# Side-chain changes in an antibody Fv designed against 50S ribosomal protein L29

The target was 50S ribosomal protein L29 from Bacteria candidate phyla.

Target sequence: MFQTDEKYERKLKSLQLELMNLGSLKDKLERQLLYDKLSPGAEKLINIRLVQIRKCYIAKLYQLRDHKDGKTTD

Starting Fv, with heavy (HC) and light (LC) chains each numbered sequentially: VH: EVQLVESGGGLVQPGGSLRLSCAASGYTINSLVIHWVRQAPGKGLEWVGMITPVKGLTRFNPNFKDRFTISADTSKNTAYLQMNSLRAEDTAVYYCATFRGRGSTLAYWGQGTLVTVSS VL: DIQMTQSPSSLSASVGDRVTITCKSSQSLSSSKYLYGGAAWYQQKPGKAPKLLIYWTLVLQSGVPSRFSGSGSGTDFTLTISSLQPEDFATYYCQQGSIFSITFGQGTKVEIK

Modelled complex:
Amino acid sequence: MFQTDEKYERKLKSLQLELMNLGSLKDKLERQLLYDKLSPGAEKLINIRLVQIRKCYIAKLYQLRDHKDGKTTD
Amino acid sequence: EVQLVESGGGLVQPGGSLRLSCAASGYTINSLVIHWVRQAPGKGLEWVGMITPVKGLTRFNPNFKDRFTISADTSKNTAYLQMNSLRAEDTAVYYCATFRGRGSTLAYWGQGTLVTVSS
Amino acid sequence: DIQMTQSPSSLSASVGDRVTITCKSSQSLSSSKYLYGGAAWYQQKPGKAPKLLIYWTLVLQSGVPSRFSGSGSGTDFTLTISSLQPEDFATYYCQQGSIFSITFGQGTKVEIK
Repeated sequence: MFQTDEKYERKLKSLQLELMNLGSLKDKLERQLLYDKLSPGAEKLINIRLVQIRKCYIAKLYQLRDHKDGKTTD
Repeated sequence: EVQLVESGGGLVQPGGSLRLSCAASGYTINSLVIHWVRQAPGKGLEWVGMITPVKGLTRFNPNFKDRFTISADTSKNTAYLQMNSLRAEDTAVYYCATFRGRGSTLAYWGQGTLVTVSS
Repeated sequence: DIQMTQSPSSLSASVGDRVTITCKSSQSLSSSKYLYGGAAWYQQKPGKAPKLLIYWTLVLQSGVPSRFSGSGSGTDFTLTISSLQPEDFATYYCQQGSIFSITFGQGTKVEIK
């Protein structure tokens, strides 16, 4: 196995793991909105965190696509 | 693990009413989000609405909000879709669906129940 | 509100072909509710309930063959079947939305041959 192939695969797996973790965190927060009796302040805080997760998730999707498409995404 | 069974479909005249049931087993419905999805003959999937039985929280596709309601009876582990003022275009197979732990993703579906609104 | 447009509406392909189905969400001024670009893909055969294939854009549901894969970037999502099999004759739906509102694409019918 060449070093560049191994490096490509490590970054690919890292990006995929980050997306999985963001999805899992999103689901955890959404479950609180679905099932828990929350104060208005707690709901507001959860929604702010979901917006932050959205931004991270979209950024990681672009990074993953760029990595797969070009090997030149660094 | 989660199993869902719809019932209550059948023939109904325009303007009539019908209540569909979604009986759950394997988990208490208080741990689920129950979605209703319909499919007219030869057409695609259309989301109707949802309930979180533990909170009684409902949400609807705006196209159905005024004619359809969703409820649940925790003691029977069952969710319901009440359909009123039925029209020919409401003819469809009605599914309930859910999954445990993955919000808006529907991993478990019932077999569906056919509602026919005859002219 | 978000609309989901799949393309193509139908396609015919041979066994062994690579098939790609695209799903695009429309943008509204308040589209932030469709937050993380997460899409799901479903397979439906005639007379059967839909079957979940992919969730969170790229994760295979348990029991789904590895020839299925998903990708996406913001508003554009793709389902790929790397080598089409006879049992893949079906209609495919994308789905996006929040925990409080789900939107399905109109479907893509895949015909073998």

All structures and binding outcomes were computational predictions, and none was measured.

## 1. HC K55 and LC S32

The mutant carrying K to L at HC position 55 and S to E at LC position 32 was predicted to underperform the starting design, which remained the current lead. HC K55, in CDR-H2, had hydrogen bonded to the backbone of target L33 and D36 and rested against L34, Y35 and D36. LC S32 had only grazed target R54. The mutant could not be placed reliably. Leucine cannot donate side-chain hydrogen bonds, a plausible cause, although the two changes were not separated.

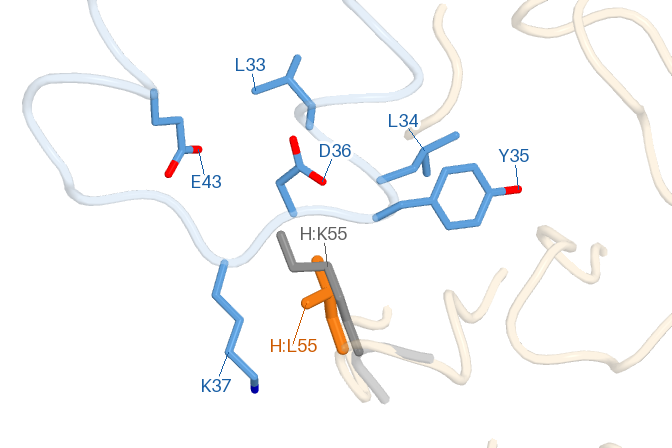
K to L at HC position 55 near target L33, L34, Y35 and D36, with the old side chain gray, the new one orange and target residues blue. Each close-up shows one of several predicted models, with close polar atoms joined by dashes; a bond that most other predictions lack is treated as absent in the text.

## 2. LC S30 and LC I99

Changing S to T at LC position 30 and I to P at LC position 99 gave a predicted improvement on the current lead. In CDR-L3, LC P99 retained the isoleucine's packing with target E30 and L34 but not L33. LC T30 brushed target R54, where serine had lacked a consistent partner, and HC K55 stopped packing with target D36. These contacts did not explain the gain, though proline may have stiffened its loop. Both changes were carried forward.

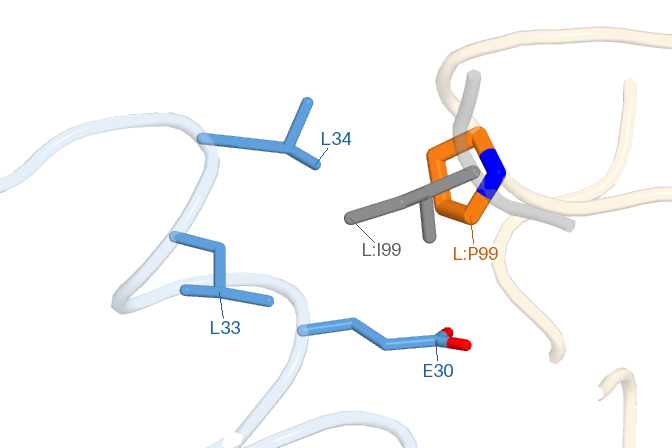
I to P at LC position 99, with target E30, L33 and L34.

## 3. HC L32 and HC S104

With L to V at HC position 32 and S to T at HC position 104, the modelled interaction lost much of its strength against the current lead. The original residues had made only faint contact, HC L32 with target Y35 and HC S104 with target E30, yet the mutant had no dependable placement. Both replacements branch next to the backbone, which may have strained CDR-H1 or CDR-H3.

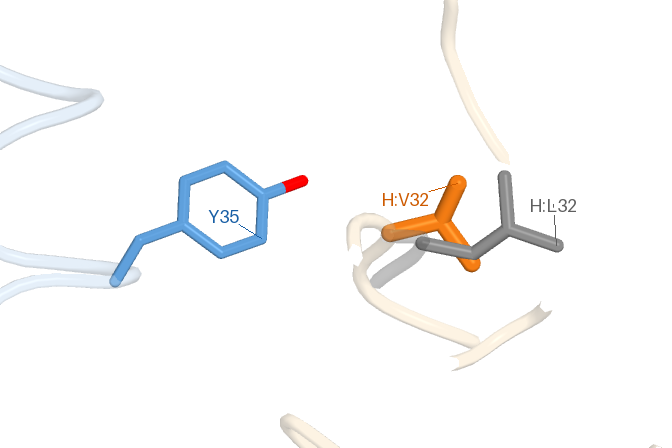
L to V at HC position 32, laid onto the earlier design's pose beside target Y35.

## 4. HC L32 and LC T30

When L to F at HC position 32 and T to Y at LC position 30 were introduced into the current lead, predicted binding was weakened. HC F32 stayed as marginal to target Y35 as leucine had been. LC Y30 exchanged a slight contact with target R54 for a backbone hydrogen bond to it, and lay against target I58. HC V33 gained a backbone hydrogen bond to target Y35, while LC L35 lost one to R54. The added contacts thus brought no net benefit.

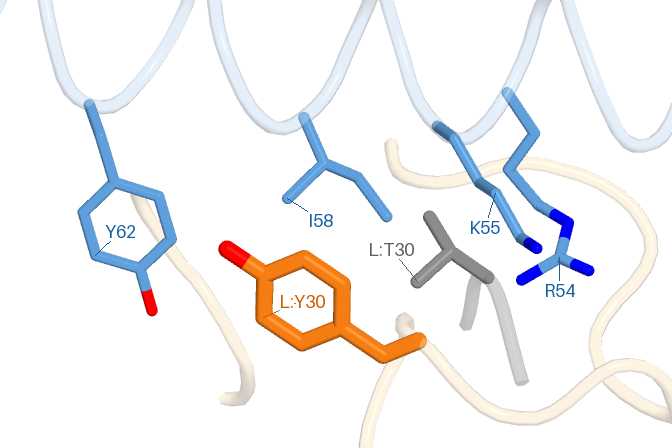
T to Y at LC position 30, with target R54, K55, I58 and Y62.

## 5. HC G101

Introducing G to F at HC position 101 gave looser predicted binding than the current lead. This CDR-H3 glycine had formed a backbone hydrogen bond with target R31, whereas phenylalanine only skimmed D27 and R31. The backbone bond from LC L35 to target R54 also disappeared. Having no side chain probably let glycine bring the loop close to the target helix.

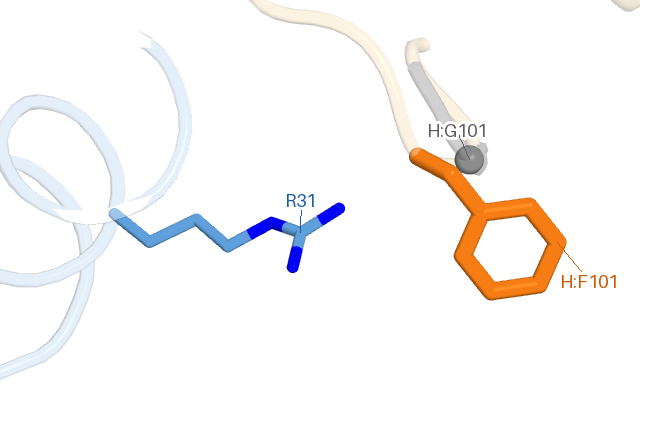
G to F at HC position 101, beside target R31.

## 6. HC S104 and LC K33

For S to L at HC position 104 with K to G at LC position 33, the computed verdict was improved binding. Where serine had scarcely reached target E30, HC L104 lay against D27, E30 and R31. Although charged, these residues have methylene groups that can support a nonpolar neighbour. LC G33 lightly met target R54, which the lysine had not consistently done, and HC K55 recovered its packing with target D36. The leucine offered the clearer explanation but was not tested alone, and both changes entered the current lead.

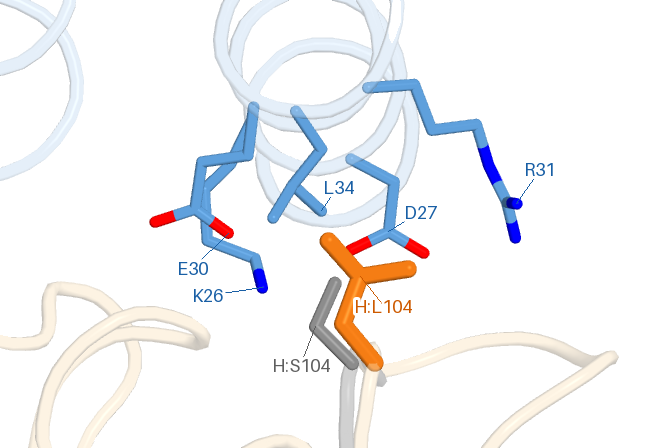
S to L at HC position 104, with target K26, D27, E30, R31 and L34.

## 7. LC P99 and LC F100

The binder carrying P to F at LC position 99 and F to Y at LC position 100 was predicted to underperform the current lead by a wide margin. LC P99 had sat against target E30 and L34, and LC F100 against L33 and L34. No trustworthy complex emerged for the mutant. The larger ring at 99 may have crowded this patch, or the hydroxyl at 100 may have suited the target leucines poorly.

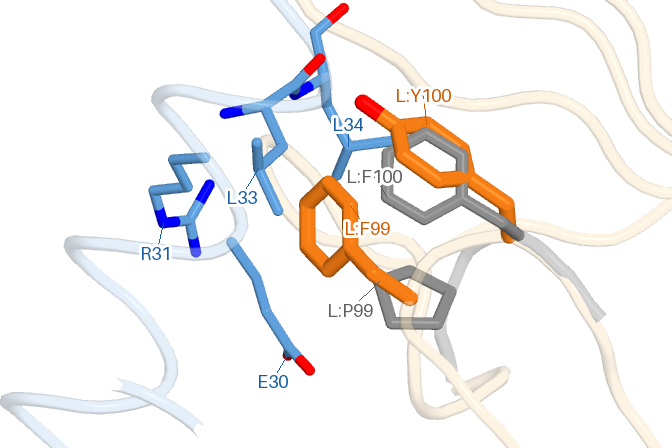
P to F at LC position 99 and F to Y at LC position 100, laid onto the earlier design's pose near target E30, R31, L33 and L34.

## 8. HC G103 and LC Y36

Changing G to L at HC position 103 and Y to L at LC position 36 produced a large predicted regression from the current lead. HC L103 lost the glycine's backbone hydrogen bond to target D27 and merely brushed D27 and R31. HC G101 also lost its bond to target R31. LC L36 kept the tyrosine's packing with target R54 but not K26. Displacement of CDR-H3 seemed likely, although the LC change could have contributed.

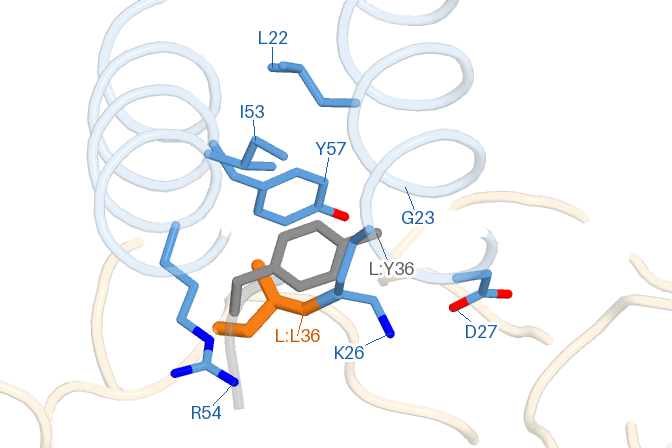
Y to L at LC position 36, with target residues including K26, D27, R54 and Y57.

## 9. LC G38

With G to L at LC position 38, the modelled interaction gained strength over the current lead. This CDR-L1 glycine had made only slight contact with target Y57. Leucine nestled against K26, R54 and Y57, apparently filling an open space between the aromatic ring and the aliphatic stems of the basic residues. Made alone, the change could be credited with the gain, and it was retained.

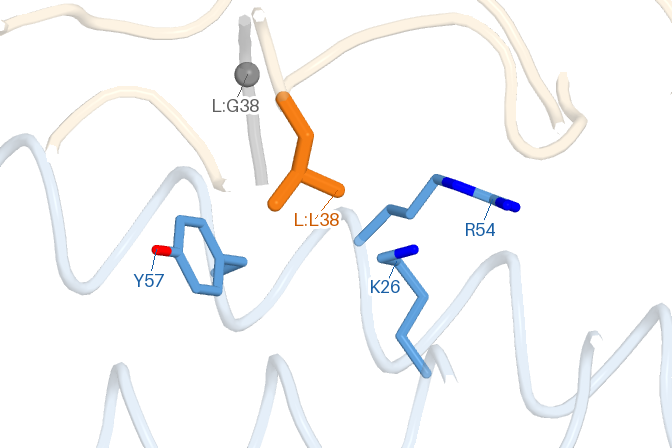
G to L at LC position 38, among target K26, R54 and Y57.

## 10. HC T52 and LC Y34

When T to I at HC position 52 and Y to D at LC position 34 were introduced, predicted binding was greatly weakened. HC T52 had lightly touched target L34 and Y35, while isoleucine pressed against L34. HC K55 shifted its packing from target Y35 to L34, and framework residue LC S73 lost target Y62. LC D34 gave up the tyrosine's faint contacts with target N47 and R54. This mutant alone could not apportion the loss.

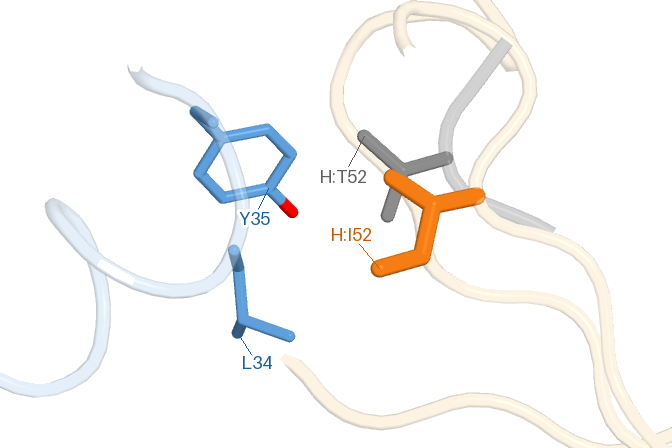
T to I at HC position 52, with target L34 and Y35.

## 11. HC T52

Introducing T to I at HC position 52 by itself gave much looser predicted binding than the current lead, so this change sufficed to account for the previous result. Isoleucine again replaced light contact with target L34 and Y35 by closer packing with L34, which did not explain the decline. CDR-H2 may have needed the threonine's smaller size or its hydroxyl.

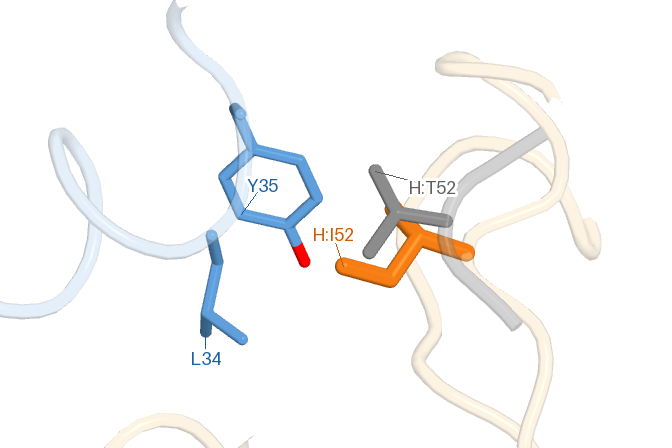
T to I at HC position 52 as a single change, near target L34 and Y35.

## 12. HC R102 and LC Y34

For R to G at HC position 102 with Y to G at LC position 34, the computed verdict was severe impairment. HC R102 had grazed target M20 and D27, and LC Y34 target N47 and R54. The mutant's position on the target was uncertain. Such faint contacts explained little, but the glycines may have loosened their loops, and removing arginine took a positive charge from near target D27.

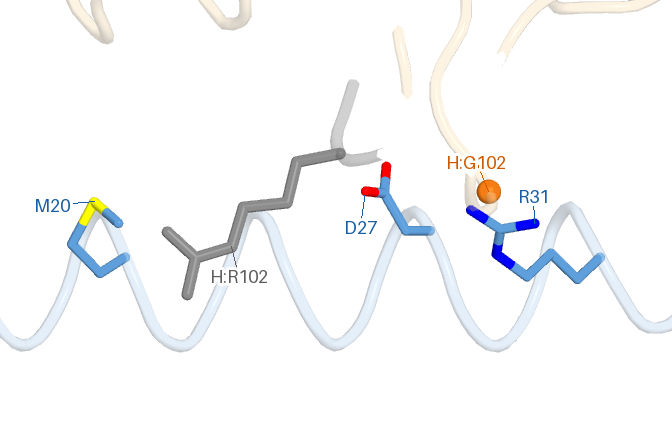
R to G at HC position 102, laid onto the earlier design's pose near target M20, D27 and R31.

## 13. LC S32

The binder carrying S to T at LC position 32 was predicted to match the current lead and was not adopted. Neither residue maintained contact with the target, so the extra methyl group in CDR-L1 presumably had nothing to engage.

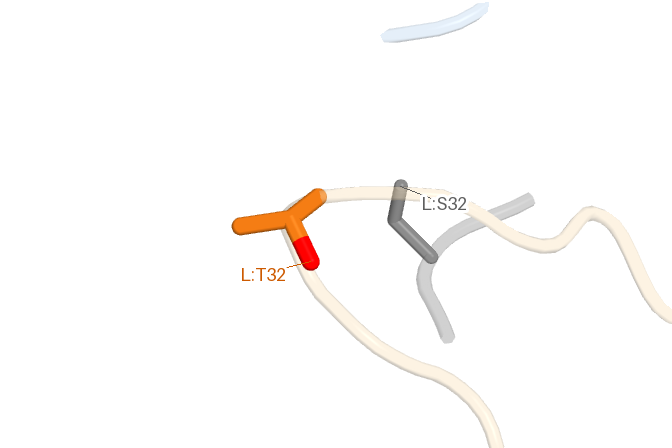
S to T at LC position 32, with the old binder laid onto the new pose and no target residue close enough to draw.

## 14. HC L104 and LC P99

Changing L to N at HC position 104 and P to N at LC position 99 brought a steep predicted regression from the current lead. HC L104 had covered target D27, E30 and R31, and LC P99 target E30 and L34. The mutant could not be positioned with confidence. Polar amides probably substituted poorly for the nonpolar surface around target E30, though either change might have dominated.

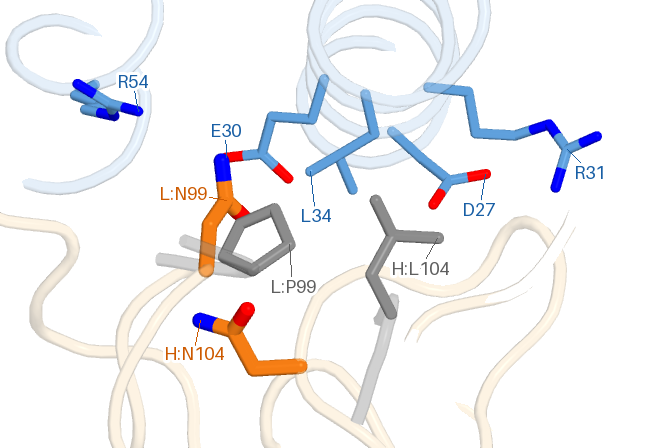
L to N at HC position 104 and P to N at LC position 99, with target D27, E30, R31, L34 and R54.

## 15. LC G33 and LC Y34

With G to L at LC position 33 and Y to D at LC position 34, the modelled interaction roughly kept the strength of the current lead, which was left in place. LC L33 brushed target V51, as glycine had, and also R54. LC D34 kept the tyrosine's slight contact with target R54 but not N47. This stretch of CDR-L1 appeared peripheral, even with an acid near the target arginine.

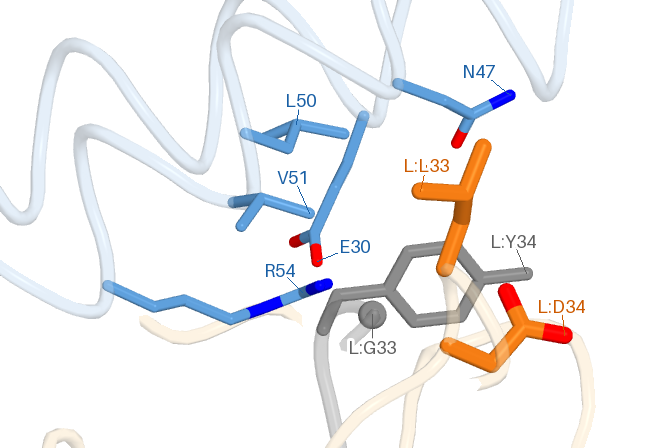
G to L at LC position 33 and Y to D at LC position 34, with target N47, L50, V51 and R54.

## 16. LC Y34

When Y to W at LC position 34 was introduced, predicted binding was left essentially unchanged, and the current lead kept its tyrosine. Tryptophan lay against target R54, whereas tyrosine had only skimmed N47 and R54. Aromatic rings often pair well with arginine, but the closer contact yielded no evident advantage here.

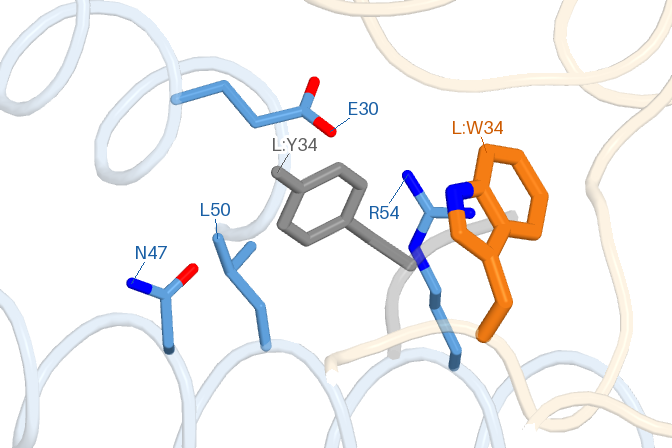
Y to W at LC position 34, near target E30, N47, L50 and R54.

## 17. LC L58 and LC P99

Introducing L to W at LC position 58 and P to Y at LC position 99 gave far looser predicted binding than the current lead. LC L58, in CDR-L2, had rested against target L61, and LC P99 against target E30 and L34. No reliable arrangement was found for the mutant. Either aromatic side chain may have been too bulky for an already occupied site.

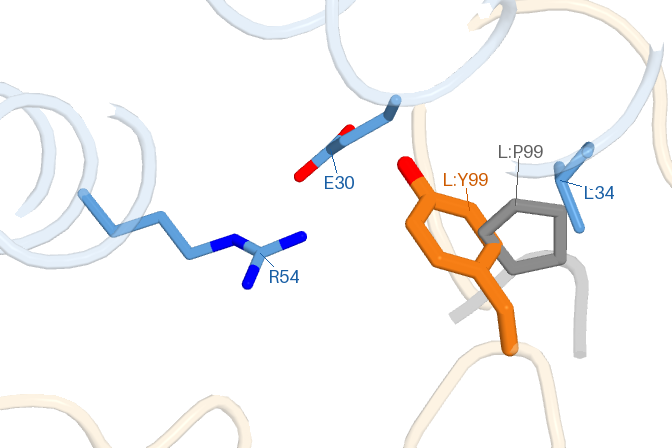
P to Y at LC position 99, with target E30, L34 and R54.

## The final design and the preferences of the target

Mutant 9 was the best design overall, with a confidently modelled interface and far better predicted binding than the start. It combined S to L at HC position 104 with four LC changes: S to T at position 30, K to G at 33, G to L at 38 and I to P at 99.

Final sequence: VH: EVQLVESGGGLVQPGGSLRLSCAASGYTINSLVIHWVRQAPGKGLEWVGMITPVKGLTRFNPNFKDRFTISADTSKNTAYLQMNSLRAEDTAVYYCATFRGRGLTLAYWGQGTLVTVSS VL: DIQMTQSPSSLSASVGDRVTITCKSSQSLTSSGYLYGLAAWYQQKPGKAPKLLIYWTLVLQSGVPSRFSGSGSGTDFTLTISSLQPEDFATYYCQQGSPFSITFGQGTKVEIK

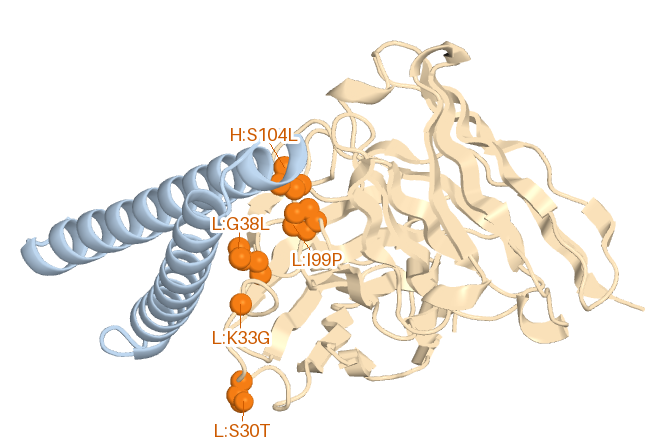
The final complex, with the target pale blue, the binder pale orange and side chains differing from the start as orange spheres.

The predictions favored medium-sized nonpolar side chains against the target helices. The clearest case was leucine at LC 38, against target K26, R54 and Y57. Leucine at HC 104 and proline at LC 99 flanked target E30, although each arrived with another change.

Target L33, L34 and Y35 formed a hydrophobic patch served by HC V33, V54 and F99 and LC P99 and F100. Hydrogen bonds bordered it, from HC K55 to the backbone of target L33 and D36, and from the HC S31 backbone to target Y35. Elsewhere, LC W56 spanned target M20 to D27 and hydrogen bonded to D27 and Y57, while LC T57 and L58 met target L61 and LC S73 met Y62. Most of these binder positions were never varied.

The predictions also favored glycine at HC 101 and 103, whose backbones bonded to target R31 and D27, and threonine over isoleucine at HC 52. They disfavored mutants that removed HC K55 or R102, placed aromatics at LC 99, or put asparagine at both LC 99 and HC 104, though all this evidence came from paired changes. LC 32 to 34 tolerated several substitutions without benefit, so added contact alone did not ensure better predicted binding.